Mutating a minibinder against ferredoxin

The starting design is an 81-residue helical minibinder that sits against a helix of its target, ferredoxin, and reaches a neighboring strand.

Target sequence: MNYNRVLLIHFHYTLLMELVPVKYERHIFVCVNEREEGDCCANRGSDDILMALRNHVNSKGLMHRYNVSKSKCLGHCAFGPTIAIYPDGFIFRRVTLDDTKKIIEEFLK

Starting design: GSYSFSNEEILLRALEALGFSLSDFSPSQLEHIREAGANRRRQVEDDGDSEEEVVRFVDSQFRYMLEGYANDPEFRALHAQ

The predicted pose of the binder on its target:
Amino acid sequence: MNYNRVLLIHFHYTLLMELVPVKYERHIFVCVNEREEGDCCANRGSDDILMALRNHVNSKGLMHRYNVSKSKCLGHCAFGPTIAIYPDGFIFRRVTLDDTKKIIEEFLK
Amino acid sequence: GSYSFSNEEILLRALEALGFSLSDFSPSQLEHIREAGANRRRQVEDDGDSEEEVVRFVDSQFRYMLEGYANDPEFRALHAQ
């Protein structure tokens, strides 16, 4: 690739991968993976867990500090519902709706 | 279509289902609830989800906040007024 021309440099620059820091203090991924066969988090009520965590973060005005995203399989669907929390580096398995209160208290205040 | 609902319609239905009226909440509480509903709708629509999903998530957000203001002293203290 030739970088000596201004036009080529402009077009090439727009194609470069960028590195930016993660902006959230915590990012939770809730497995909502669906399968017709085998175990999946969606069949075990992961959607309600997603809503509970999202509703808290939104109502407290914390969406700029904390993010709660849907995810496909996190590798633990046999033990679903599962969530992953970063940067802490934890997987929670067999999460119930009542457990969301503990997660909020420990991680999303 | 005929199954599209505004956030205000979803809010009024949530109030009725929970046995509340708009007068049970202050103007600042209702502003907060309505803003949260708008944030949720935008998020779910940006995910590309169906209108049925939009209604479900917005309804859930509204019920969470209505019950919080009505029944949870910690919620009220945190969002005072």

All structures and binding outcomes here are computed, and none has been measured in an experiment.

The binder's second helix makes mostly polar contacts with target Arg54, Asn58, Ser59 and Lys70. Its third helix covers target Leu50, Met51 and Asn55, and its fourth rests against target Lys60. Each variant is made from, and compared with, the current lead, meaning the best design so far.

The first mutation, H79F, replaces a histidine in the binder's fourth helix that leans on target Lys60. H79F is expected to improve binding, and the variant becomes the current lead. Phe79 touches both Ser59 and Lys60 of the target, and binder Gln61 gains a hydrogen bond to that serine. A nonpolar ring probably suits the lysine's hydrocarbon stem better than histidine does.

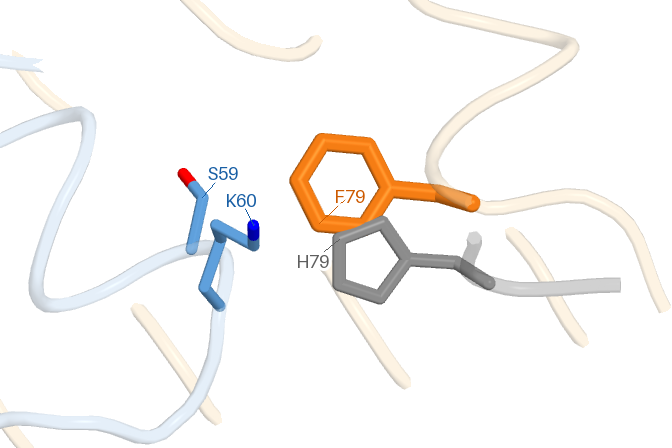
H79F, with the old side chain in gray, the new one in orange, and target Ser59 and Lys60 in blue. These views use one predicted model apiece and draw its polar contacts as dashes; the description keeps to bonds found in a majority of the models.

N39Y changes a second-helix asparagine that, in the current lead, only grazes target Asn58 and Met63. In this model, N39Y appears to leave the binder far worse at binding the target, so Asn39 stays. The tyrosine lies against both residues, but binder Gln43 loses target Met63 and two third-helix contacts disappear. The large ring may make room for itself at its neighbors' expense.

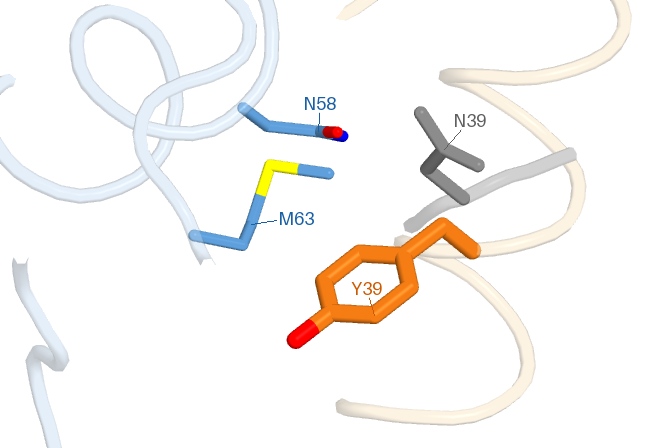
N39Y beside target Asn58 and Met63.

Y64H alters a third-helix tyrosine that rests on target Asn55 and His56. The variant is predicted to be a weaker binder than the current lead and is set aside. Of those two target residues, His64 reaches only Asn55. The lost contact may contribute, though it need not be the whole explanation.

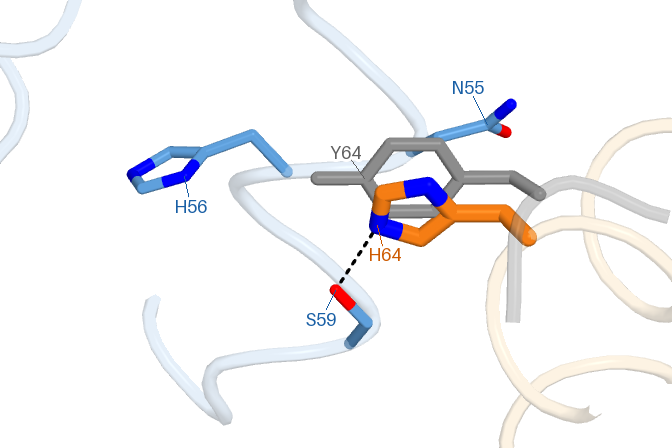
Y64H with target Asn55, His56 and Ser59.

R40Q replaces a second-helix arginine that lies against target Arg54 and hydrogen bonds to its backbone, with the two positive charges close together. With R40Q, the modelled complex seems more tightly bound, and the mutation joins H79F in the current lead. Gln40 hydrogen bonds to target Asn55, and binder Gln43 to target Asn58. The likely benefit is that glutamine removes charge repulsion while still offering hydrogen bonds.

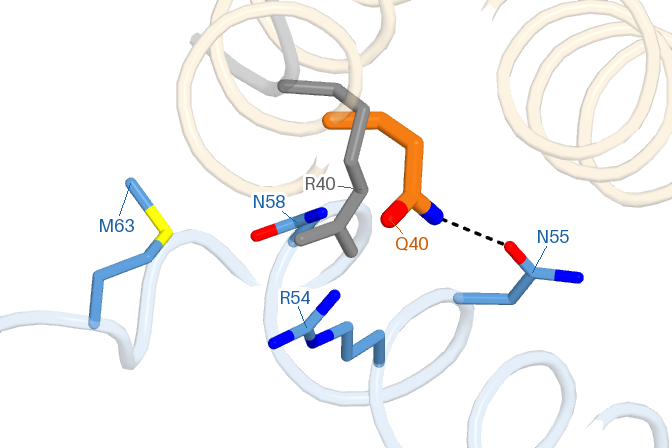
R40Q among target Arg54, Asn55, Asn58 and Met63.

Y64R changes binder Tyr64, which now touches target Asn55, His56 and Ser59. The mutation is expected to weaken binding greatly and is not kept. Arg64 makes none of those contacts and sits near target Lys60. Repulsion between the positive charges, with no favorable contact to offset it, probably explains the size of the loss.

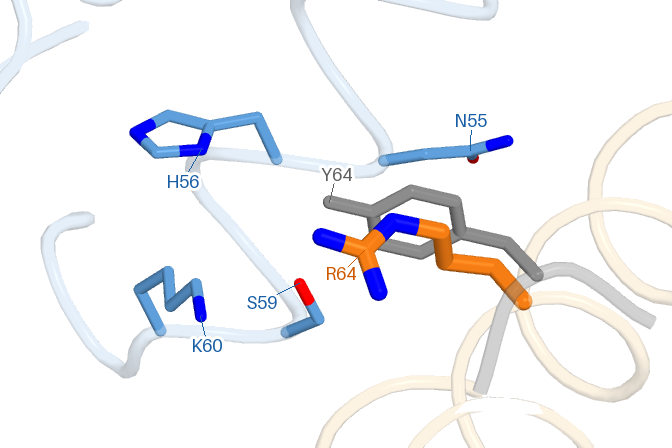
Y64R with target Asn55, His56, Ser59 and Lys60.

D49F replaces a binder loop aspartate that forms a salt bridge with target Lys70. In this model, the binder appears no better or worse for it, and the current lead stands. Phe49 lies against target Asp47, Leu50 and Lys70, but the salt bridge is gone, as is one between binder Arg56 and target Asp47. The gains and losses may roughly cancel.

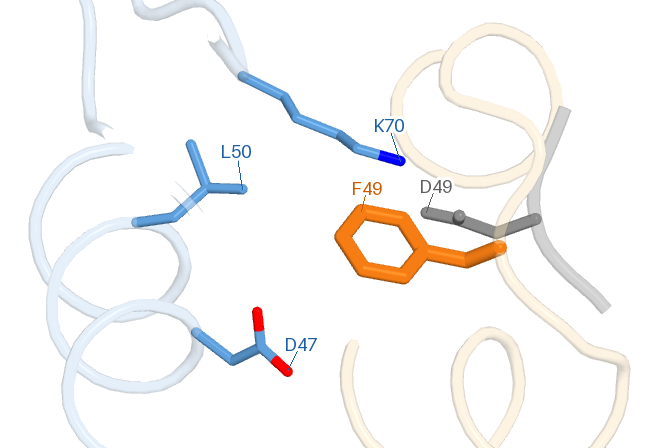
D49F near target Asp47, Leu50 and Lys70.

F57W enlarges the third-helix phenylalanine that covers target Leu50 and Met51. This variant is computed to be a weaker binder, so Phe57 remains. Tryptophan keeps both contacts and adds target Arg54, so the contacts alone do not explain the result. The bigger ring may simply fit this hydrophobic patch less comfortably.

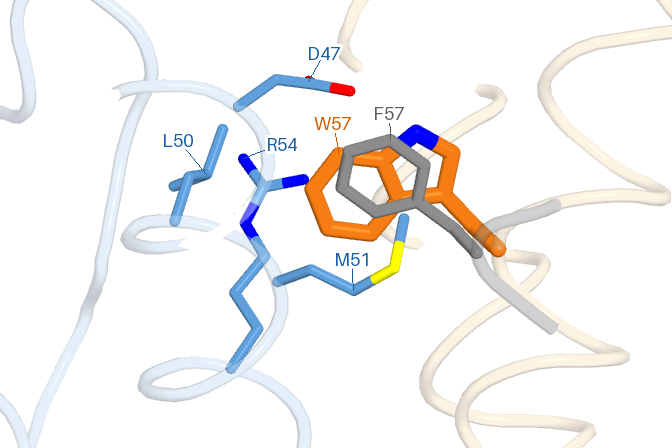
F57W with target Asp47, Leu50, Met51 and Arg54.

Q61L swaps out a third-helix glutamine that touches target Asn55 and hydrogen bonds to its backbone and to target Asn58. With Q61L, the predicted complex seems more tightly bound, and the current lead becomes R40Q/Q61L/H79F. Leu61 nestles against target Asn55 and Ser59, while binder Gln40 picks up a hydrogen bond to target Asn58. Leucine favors helices and buries well, and the polar bonds probably cost little to give up when a neighbor replaces one.

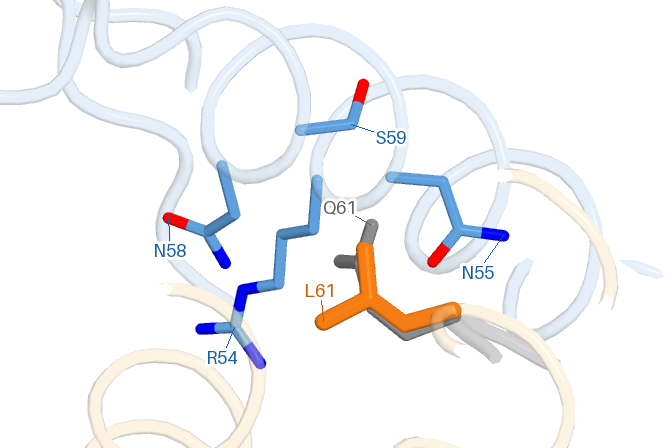
Q61L among target Arg54, Asn55, Asn58 and Ser59.

P27D changes a proline in the binder's second helix that has no lasting contact with the target. P27D is expected to leave binding as is, and it is not carried forward. The aspartate finds no steady partner either, presumably because the position is too far from the interface.

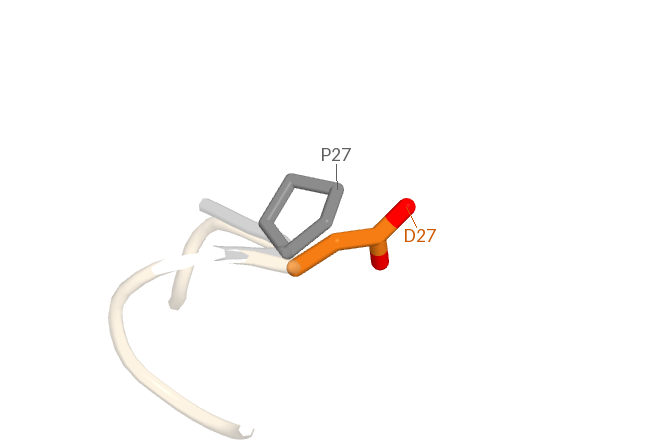
P27D, with no target residue close enough to be drawn.

Q40F replaces binder Gln40, which now hydrogen bonds to target Asn55 and Asn58. In this model, Q40F appears to leave the binder much worse at binding, and the glutamine stays. Phe40 presses against target Arg54 and Asn58, but both hydrogen bonds vanish, along with the one from binder Gln43 to target Asn58. The ring likely covers polar groups that it cannot satisfy.

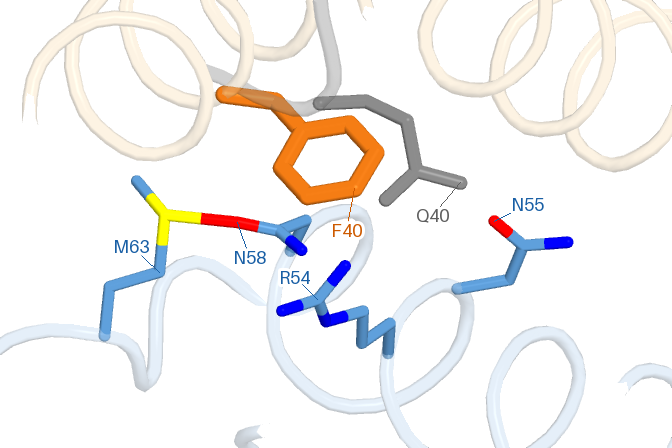
Q40F among target Arg54, Asn55, Asn58 and Met63.

G68D adds a side chain at a third-helix glycine that does not consistently touch the target. The variant is predicted to be an equally effective binder, so the current lead is unchanged. Asp68 forms a salt bridge with target Lys60, but binder Phe75 and Leu78 lose their hold on that lysine, and Phe75 also leaves target Ser59. One way of engaging the lysine seems to be traded for another.

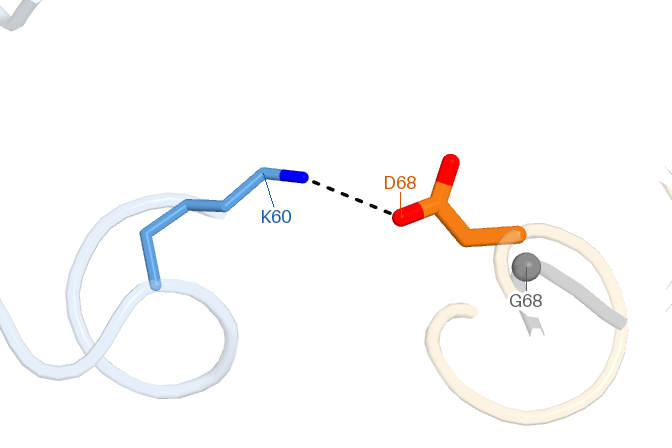
G68D beside target Lys60.

Y64D replaces binder Tyr64, which in this lead rests on target Asn55 and Ser59. With Y64D, the modelled complex seems just as tightly bound, and the tyrosine is retained. Asp64 hydrogen bonds to target Asn55, and binder Leu61 gains contact with target Asn58. A ring thus appears dispensable here. The hydrogen bond, which neither histidine nor arginine makes, may compensate, although those mutations were made in earlier leads.

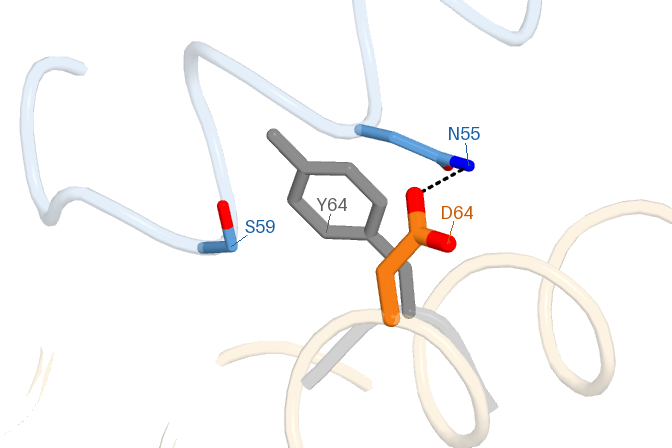
Y64D with target Asn55 and Ser59.

D47W changes the binder's own Asp47, a second-helix residue that forms a salt bridge with target Arg54 and touches target Lys70. D47W is expected to weaken binding sharply and is dropped. Trp47 spreads over target Leu50, Arg54 and Lys70, but the salt bridge is lost, as is the hydrogen bond from binder Gln43 to target Asn58. A site flanked by two positive residues probably needs negative charge more than bulk.

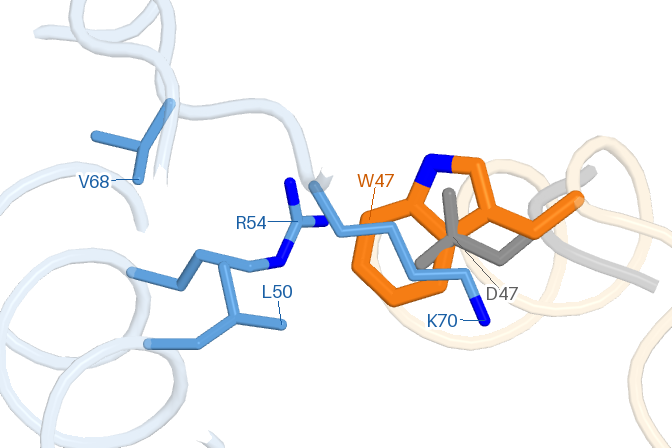
D47W with target Leu50, Arg54, Val68 and Lys70.

D49S shortens the binder loop aspartate that pairs with target Lys70. In this model, D49S appears to leave the binder no better or worse, so Asp49 stays. Ser49 only brushes the lysine. Together with D49F, this suggests that the salt bridge adds little, perhaps because water competes for the charges at the edge of the interface.

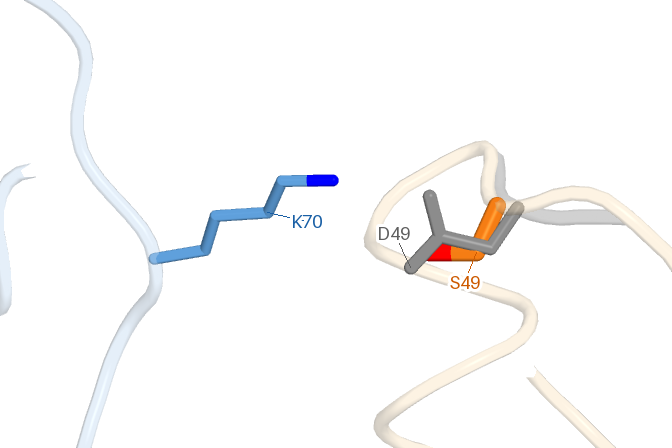
D49S beside target Lys70.

F75Y adds a hydroxyl to a fourth-helix phenylalanine lying against target Ser59 and Lys60. The variant is predicted to be a weaker binder than the current lead and is not adopted. Tyr75 still touches the serine and hydrogen bonds to its backbone, but loses the lysine. The new bond apparently does not repay the lost nonpolar contact.

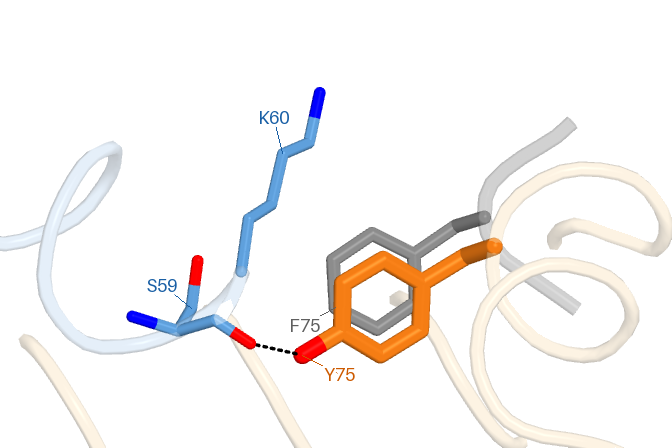
F75Y with target Ser59 and Lys60.

S60I replaces a third-helix serine that touches target Met51 and hydrogen bonds to target Asn55. With S60I, the computed complex seems more loosely bound, so the serine is kept. Ile60 still meets the methionine but cannot make the hydrogen bond. Binder Phe57 also loses target Leu50, and binder Tyr64 loses target Asn55, suggesting that the branched side chain disturbs the fit along the helix.

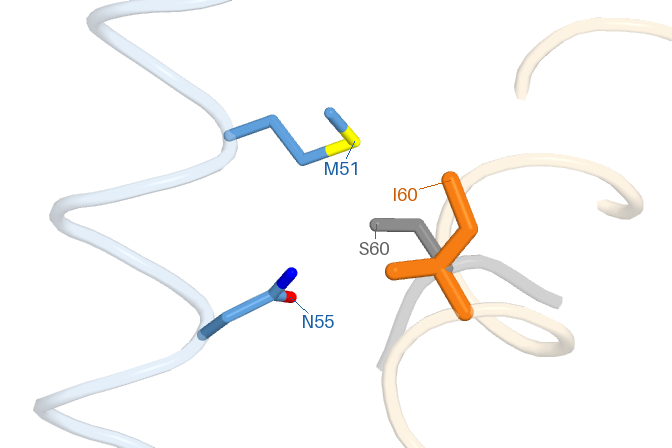
S60I with target Met51 and Asn55.

The best design overall is R40Q/Q61L/H79F, which is predicted to bind far better than the starting design, with an interface that is modelled with confidence.

Final design: GSYSFSNEEILLRALEALGFSLSDFSPSQLEHIREAGANQRRQVEDDGDSEEEVVRFVDSLFRYMLEGYANDPEFRALFAQ

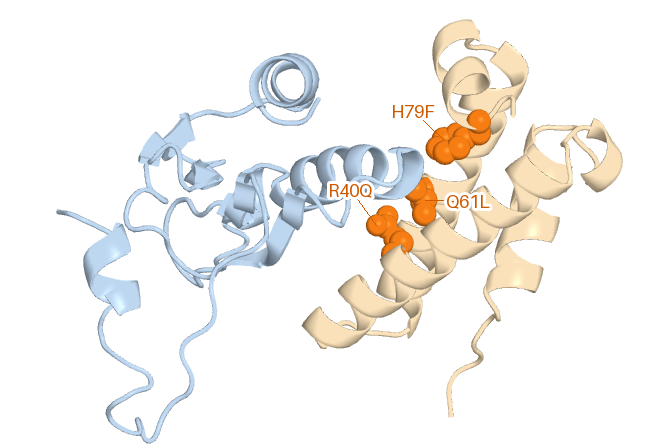
The final complex, with the target in pale blue, the binder in pale orange, and the side chains of R40Q/Q61L/H79F as orange spheres.

Against this target, the predictions favor a polar center with nonpolar contacts around it. At the center, neutral hydrogen-bonding side chains on the binder, Gln40, Gln43 and the small Ser60, serve target Asn55 and Asn58. Around them, binder Phe57 covers target Leu50 and Met51, binder Leu61 fits against target Asn55 and Ser59, and binder Phe75, Leu78 and Phe79 gather around target Lys60. Binder position 47 appears to need a negative charge facing target Arg54. Binder position 64 accepts tyrosine or aspartate, while positions 27, 49 and 68 tolerate the mutations tried without benefiting from them.

The predictions disfavor positive charge at binder positions 40 and 64, near target Arg54 and Lys60, and aromatic rings in place of the polar residues at binder positions 39, 40 and 47. They also go against tryptophan at 57, isoleucine at 60, histidine at 64 and tyrosine at 75. Touching more of the target is not enough to improve predicted binding, so each new contact should be weighed against the hydrogen bonds, charge pairs and neighboring contacts it displaces.